# Substitutions in a minibinder against a Phytophthora cyclophilin-type protein

The target is a PPIase cyclophilin-type domain-containing protein from Phytophthora.

Target sequence: MECCELVGLMGDVAYQRCRLLLQELRKLHPIFVSPLEGMMEVEYLEYLQNQQEKIPKSKRAELQRTTRPIILLLDSSNDMLDGEDELLDFAMERTQLSRNELLAAAAFGDVPVVVEGSDSARKDYGEKLALAEETLETKAEEAAQQTLTRYREVSGHLYAFLVFEVDGVALPRVELELFHGVCPKTCKNFLALCEHKCVVAGFKLVM

Starting binder sequence: MELLIKLIIEFFKWFVKQLKKDDDDDDDDDVYLVPIRLPDGTFPPVYLDANGNEIPKNPSKPKFAFAAYVSS

Predicted structure:
Amino acid sequence: MECCELVGLMGDVAYQRCRLLLQELRKLHPIFVSPLEGMMEVEYLEYLQNQQEKIPKSKRAELQRTTRPIILLLDSSNDMLDGEDELLDFAMERTQLSRNELLAAAAFGDVPVVVEGSDSARKDYGEKLALAEETLETKAEEAAQQTLTRYREVSGHLYAFLVFEVDGVALPRVELELFHGVCPKTCKNFLALCEHKCVVAGFKLVM
Amino acid sequence: MELLIKLIIEFFKWFVKQLKKDDDDDDDDDVYLVPIRLPDGTFPPVYLDANGNEIPKNPSKPKFAFAAYVSS
């Protein structure tokens, strides 16, 4: 039985797409997948730091910048799958399903079946393949949002946001996760700043 | 997007310097890492020391006080 670990960001659509693919792959092929909770950005960066022996140096630098999901193959010496495309190649080899059939399985929770002699079944099969990408993307977006919501409810961290304004135009909102348990003094000082409306040279802070 | 990243970095550099104005002891050598996640999934982390200076990528034992995420 093959063993793997999915590594990536819980709030990332790309991670959730890989998670959904692995859920379907484990129904079709004897593979053990470690817990699929995903990580927050800090945990992910620390994980990459700690896995320097398993992940090549050039790849680690790229992953720190782009945060793509990866799958570590625990039975093979330092083998990894880099992202959804390599996961799909791996799954195609083991299941003999097409790329689109695997995407449809992840999107709909069931492998589409070609049924001879039924025009209705052939139409349903074709429709599932045609809708697989869009459906999977929507499903992964929902999973990412739900996972982040649950995490924030139980994390024990504090949350804040910043809005920078340039020339009267607000820039995209910057959300902050404050690691109060690690740096309580620093986080307390930041929250005190938010309560007392400090002036920052050339910038407006909206909390 | 590059402007926003610069603003986030400059804000945290300013904030770290404000902390130093307090009469805190020198045990506040904590590394203030600000991982910045962009809407396109890229993640250009900026690592700052307790003085607000940028430090090299991949410090041996990073200690995060903040994580920043940009909404799309």

All structures and binding outcomes here are computed predictions, not assay measurements.

## D23N+Y69R

What happens to binding in the D23N+Y69R variant? It likely stays put, and the starting design remains the running best.

On the binder's third strand, Y69 hydrogen-bonds to target E41 and E177. R69 reaches the backbone of target G11 instead and sits near the like-charged target R152, while binder R37 loses its salt bridge to target E41. Binder loop residue N23 only grazes target K185. Gains and losses may cancel.

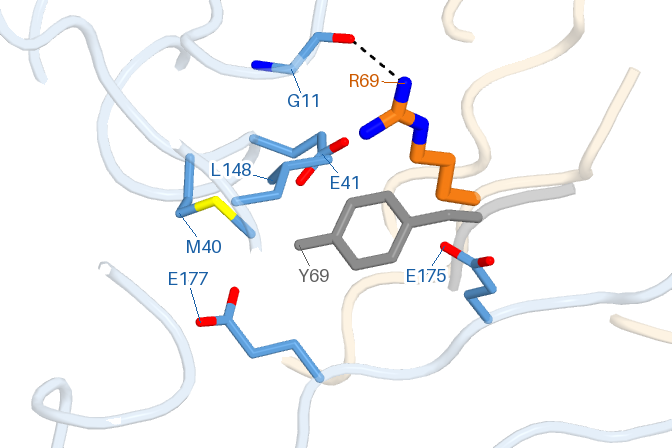
Y69R near target G11, E41, E175 and E177, with the old side chain gray, the new one orange and target residues blue. Here and below, any dashes link polar atoms that lie close in one sampled model; the discussion ignores those that don't recur across predictions.

## F66V+Y69R

What does F66V+Y69R do to the binder's affinity? It is predicted to raise it, and this variant becomes the running best.

On the third strand, binder F66 rests against target L178, whereas V66 meets both L176 and L178. Binder R69 again bonds to the backbone of target G11. Since Y69R brings no gain alongside D23N, valine is the likelier contributor, perhaps because its compact, branched side chain suits both a strand and these leucines.

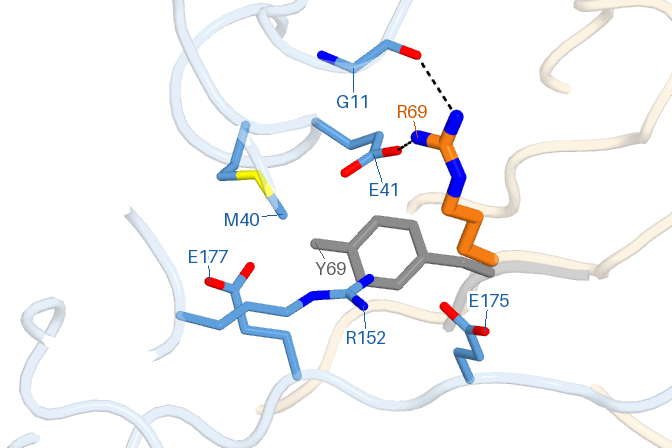
Y69R with target G11, E41, R152, E175 and E177.

## G41Q+V70K

Is there any binding benefit from G41Q+V70K? None; it is a predicted liability and is not kept.

Binder G41, in a loop, brushes target R65, T66 and T67, and strand residue V70 lightly touches target P172, R173 and V174. Neither replacement holds a lasting contact. The binder shifts, and its A65 loses a backbone hydrogen bond to target F179. The loop may need glycine's flexibility, or lysine may fit poorly near target R173.

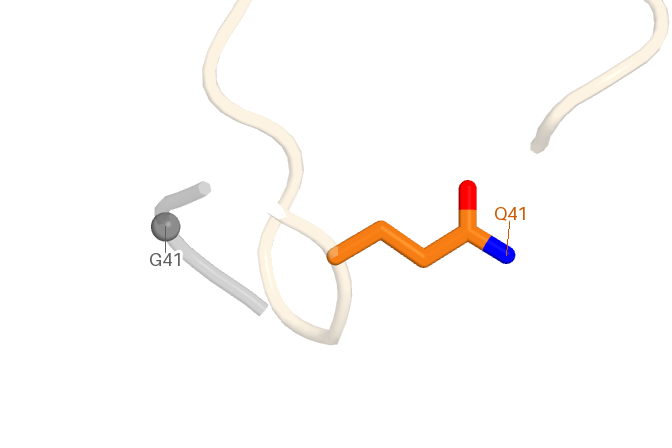
G41Q, with the old binder laid onto the new pose and no target residue close enough to draw.

## L7F+F43L+A67P

Would L7F+F43L+A67P hurt the binder's grip? Yes, it is expected to weaken binding, so the running best stands.

In the binder's first helix, F7 keeps the contact with target F164 and adds V166 and L171. Loop residue L43 retains the partners of F43. Strand residue P67 gains packing against target F179, but the backbone bond from binder A65 to F179 disappears, as does the bond from binder K57 to target Q64. Proline may distort the strand's approach, though its effect is not isolated.

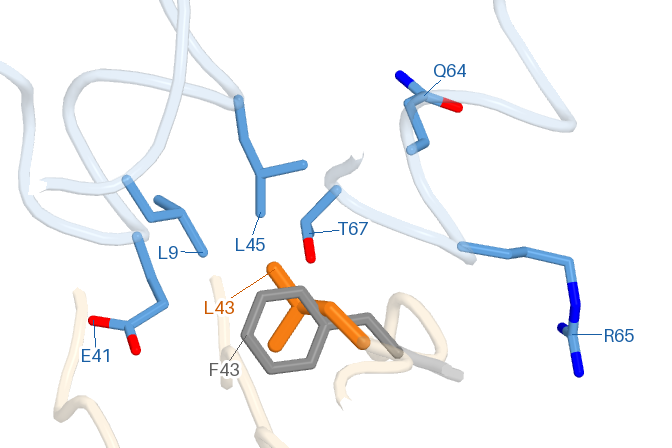
F43L among target E41, L45, Q64, R65 and T67.

## F64P+A65L

If F64P+A65L is introduced, is binding predicted to drop? No, it is predicted to rise, and both substitutions carry forward.

These residues lie in the loop before the binder's third strand. P64 keeps contact with target V42 and F179 while giving up E46. L65 preserves the backbone bond to target F179 and adds packing against C183, and binder D22 now lies against target K185 and T186. Proline may steady the loop while leucine covers more nonpolar surface.

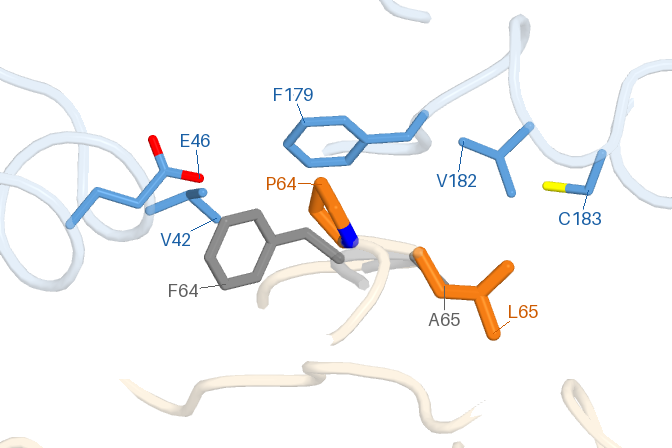
F64P+A65L beside target V42, E46, F179 and C183.

## T42I+V66S

Is T42I+V66S a gain, a loss or neutral for binding? It is a predicted loss and is set aside.

Binder loop residue T42 only skims the target, while I42 nestles against target E41, Y44 and T67. On the strand, S66 trades valine's packing with target L176 and L178 for a hydrogen bond to the E177 backbone. Binder D22, D23 and D24 also lose contacts. A polar serine is plausibly a poor partner for the two leucines.

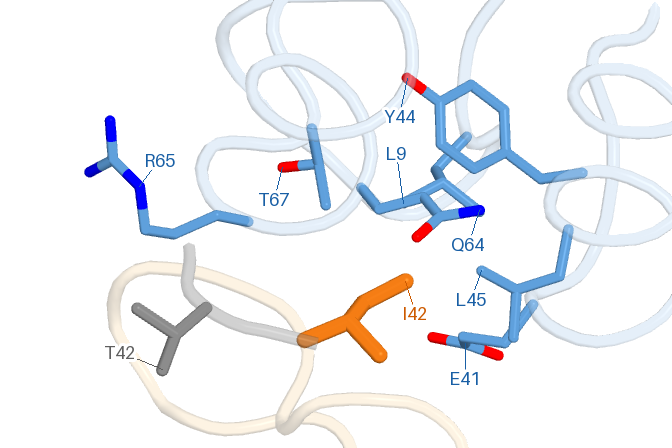
T42I near target E41, Y44, R65 and T67.

## F11L+G41S+V66R

What happens to binding with F11L+G41S+V66R? It likely falls sharply, and the running best is unchanged.

In the running best, helix residue F11 sits against target L162, L176 and F190, G41 makes a backbone bond to target T67, and V66 covers target L176 and L178. The variant cannot be placed reliably on the target, so its contacts are unknown. A smaller helix anchor and a charge on a hydrophobic patch are both plausible causes.

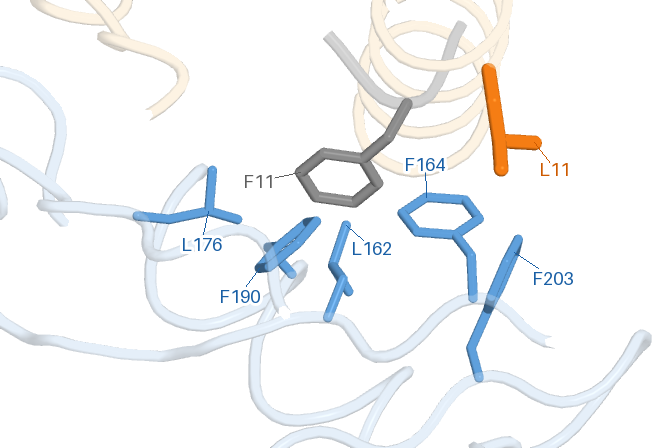
F11L with target L162, F164, L176 and F190.

## R37M+F43S

What does R37M+F43S do to affinity? It lowers the modelled affinity, so neither substitution is kept.

Binder loop residue R37 forms a salt bridge with target D12 and a hydrogen bond with T67. Uncharged M37 touches target E41 and T67 but makes neither bond. Binder S43 keeps the backbone bond to target R65 while shedding phenylalanine's packing against E41, Y44, L45 and T67. Either loss could contribute.

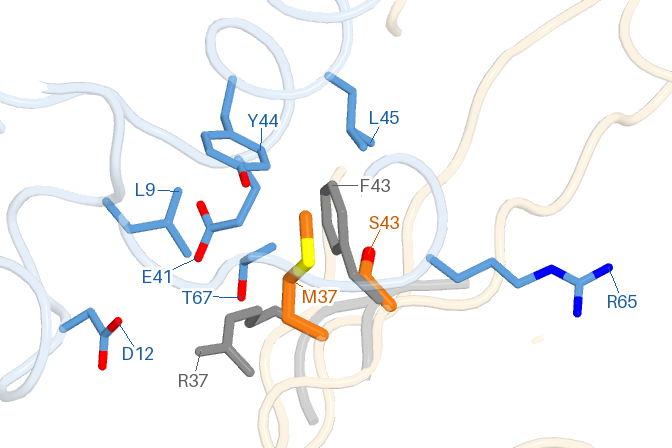
R37M+F43S near target D12, E41, Y44, L45 and T67.

## R37Q+F43Y

Does R37Q+F43Y bring any binding benefit? No, it is a computed liability, and the running best holds.

Binder Q37 merely grazes target L9, without arginine's bonds to D12 and T67. Binder Y43 differs from phenylalanine by just a hydroxyl, yet it has no stable contact. The lost salt bridge is shared with the previous variant, which suggests that the charge at binder position 37 matters.

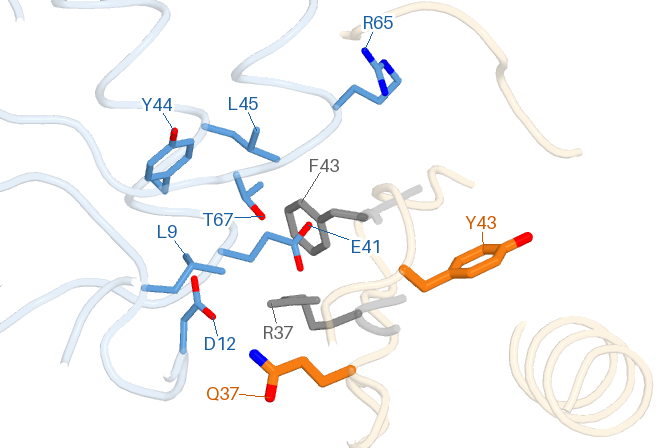
R37Q+F43Y with target L9, D12, E41, Y44 and T67.

## F15L+A67S+R69M

Would F15L+A67S+R69M loosen the binder's hold? Yes, weaker binding is predicted, and the variant is dropped.

Helix residue F15 spans target L178, C183, T186 and F190, whereas L15 reaches only T186. Binder S67 and M69 preserve the strand's backbone bonds, but methionine cannot replace the salt bridges that R69 makes with target D12 and E41 in the running best. Reduced packing and lost charge pairing may both count.

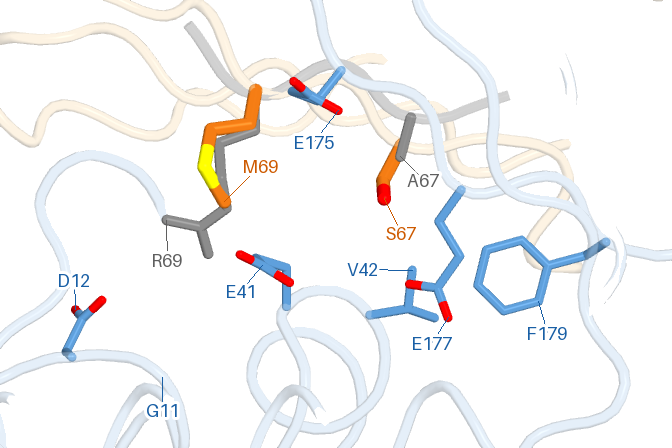
A67S+R69M beside target D12, E41, E175 and E177.

## L4V+R37Y

With L4V+R37Y in place, is binding predicted to drop? Yes, it is, so the running best stays.

Early in the binder's helix, L4 touches target F164, L171, P172 and V174; the shorter V4 retains only L171. Binder Y37 hydrogen-bonds to the backbone of target E41 and V42 but lacks the salt bridge to D12. The new bonds apparently do not offset these losses.

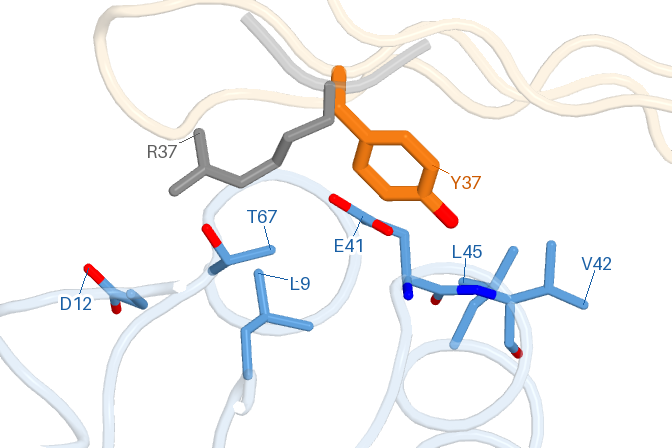
R37Y among target D12, E41, V42 and T67.

## D22P+P64E+R69S

Does D22P+P64E+R69S count as gain, loss or neutral? It is a large predicted loss and is not carried forward.

Helix residue D22 hydrogen-bonds to target T186 and N189. P22 has no lasting contact, and binder D23 and D24 lose their bonds to target K185. Binder S69 gives up the salt bridges to target D12 and E41, while E64 keeps the partners of P64. Disrupting two polar sites at once may explain the size of the drop.

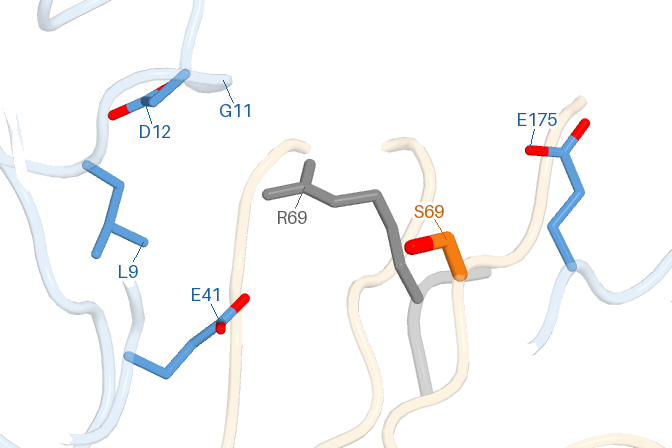
R69S near target G11, D12, E41 and E175.

## E10M+F43W

What happens to binding in the E10M+F43W variant? It likely holds level, leaving the running best in place.

Binder helix position 10 has no persistent target contact as either residue. W43 loses phenylalanine's contacts, and binder G41 loses its backbone bond to target T67. The contacts do not explain the level outcome, which cautions against blaming earlier losses on position 43 alone.

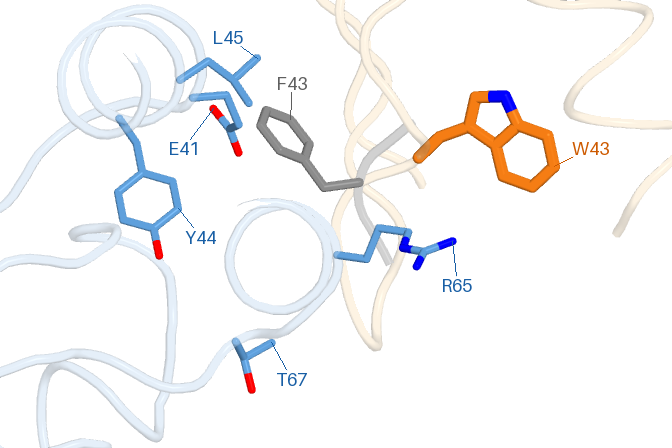
F43W with target E41, Y44, L45, R65 and T67.

## L19A+A68P

What does L19A+A68P do to affinity? It is expected to lower it, and the pair is discarded.

Helix residue A19 still touches target T186, as L19 does. Strand residue P68 presses against target L176, which alanine only brushes. Meanwhile, binder F11, W14 and F15 lose contact with target L176, F190 and L178, respectively, although other helix contacts appear. The substitutions may seat the helix's aromatic face less well.

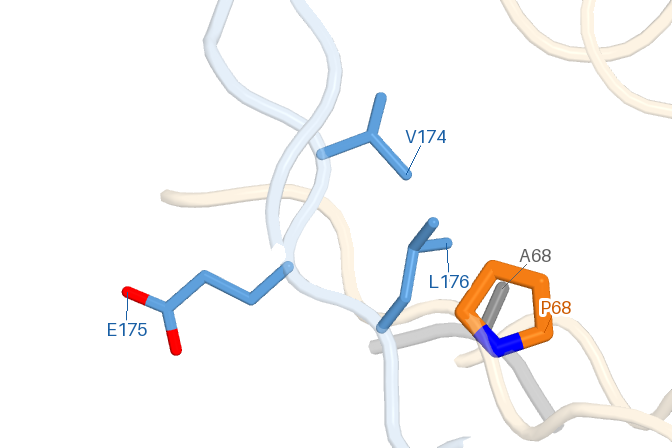
A68P beside target V174, E175 and L176.

## D23N+D26V+F43L

Is there any binding benefit from D23N+D26V+F43L? Yes, a predicted benefit, making this the running best.

All three positions lie in binder loops. N23 exchanges a salt bridge with target K185 for a hydrogen bond through the backbone, and position 26 has no stable contact before or after. L43 keeps the packing against target E41, Y44, L45 and T67, while its backbone bond moves from target R65 to Q64. D23N and F43L also occur in variants that do not improve, and the contacts do not reveal which substitution helps.

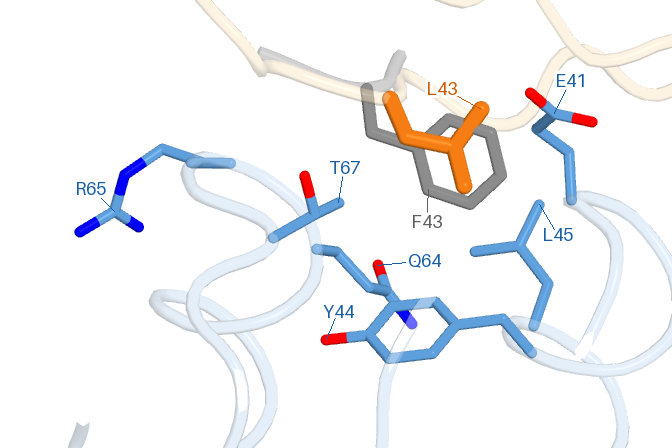
F43L among target E41, Y44, L45, Q64 and T67.

## F66V+Y69R+F64P+A65L+D23N+D26V+F43L

The overall best design carries these seven substitutions and is predicted to bind far better than the start, with a confidently modelled interface.

Final binder sequence: MELLIKLIIEFFKWFVKQLKKDNDDVDDDDVYLVPIRLPDGTLPPVYLDANGNEIPKNPSKPKPLVAARVSS

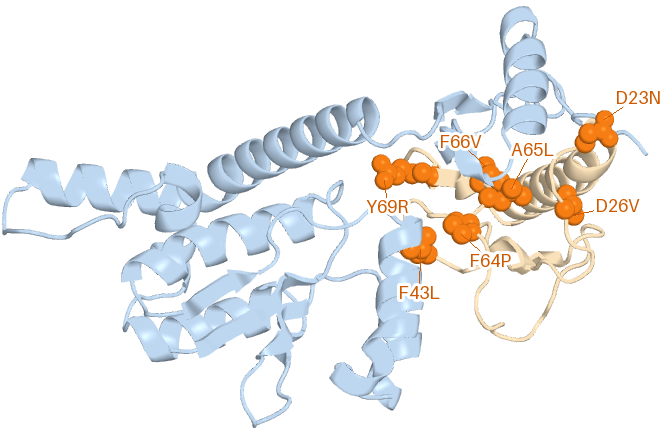
The final complex, with the target pale blue, the binder pale orange and side chains that differ from the start as orange spheres.

## What this target wants from a binder

Because every variant combines substitutions, preferences at single positions are inferences. The predictions favor a binder helix with a bulky hydrophobic face: L4 against target F164 and V174, and F11, W14 and F15 around target F190. At its end, they favor hydrogen-bonding side chains such as binder D22 and D24 near target K185, T186 and N189.

They also favor a binder strand whose backbone pairs with target R173, E175 and E177. Binder P64 and L65 lead into it, and a compact nonpolar V66 covers target L176 and L178. Arginines at binder positions 37 and 69 complement target D12 and E41. In the binder loop beside target T67, glycine suits position 41, and leucine is large enough at 43.

The predictions disfavor variants that shrink the helix anchors, remove either arginine, replace binder G41, put a polar or charged residue at binder position 66, or introduce proline at binder positions 22, 67 or 68.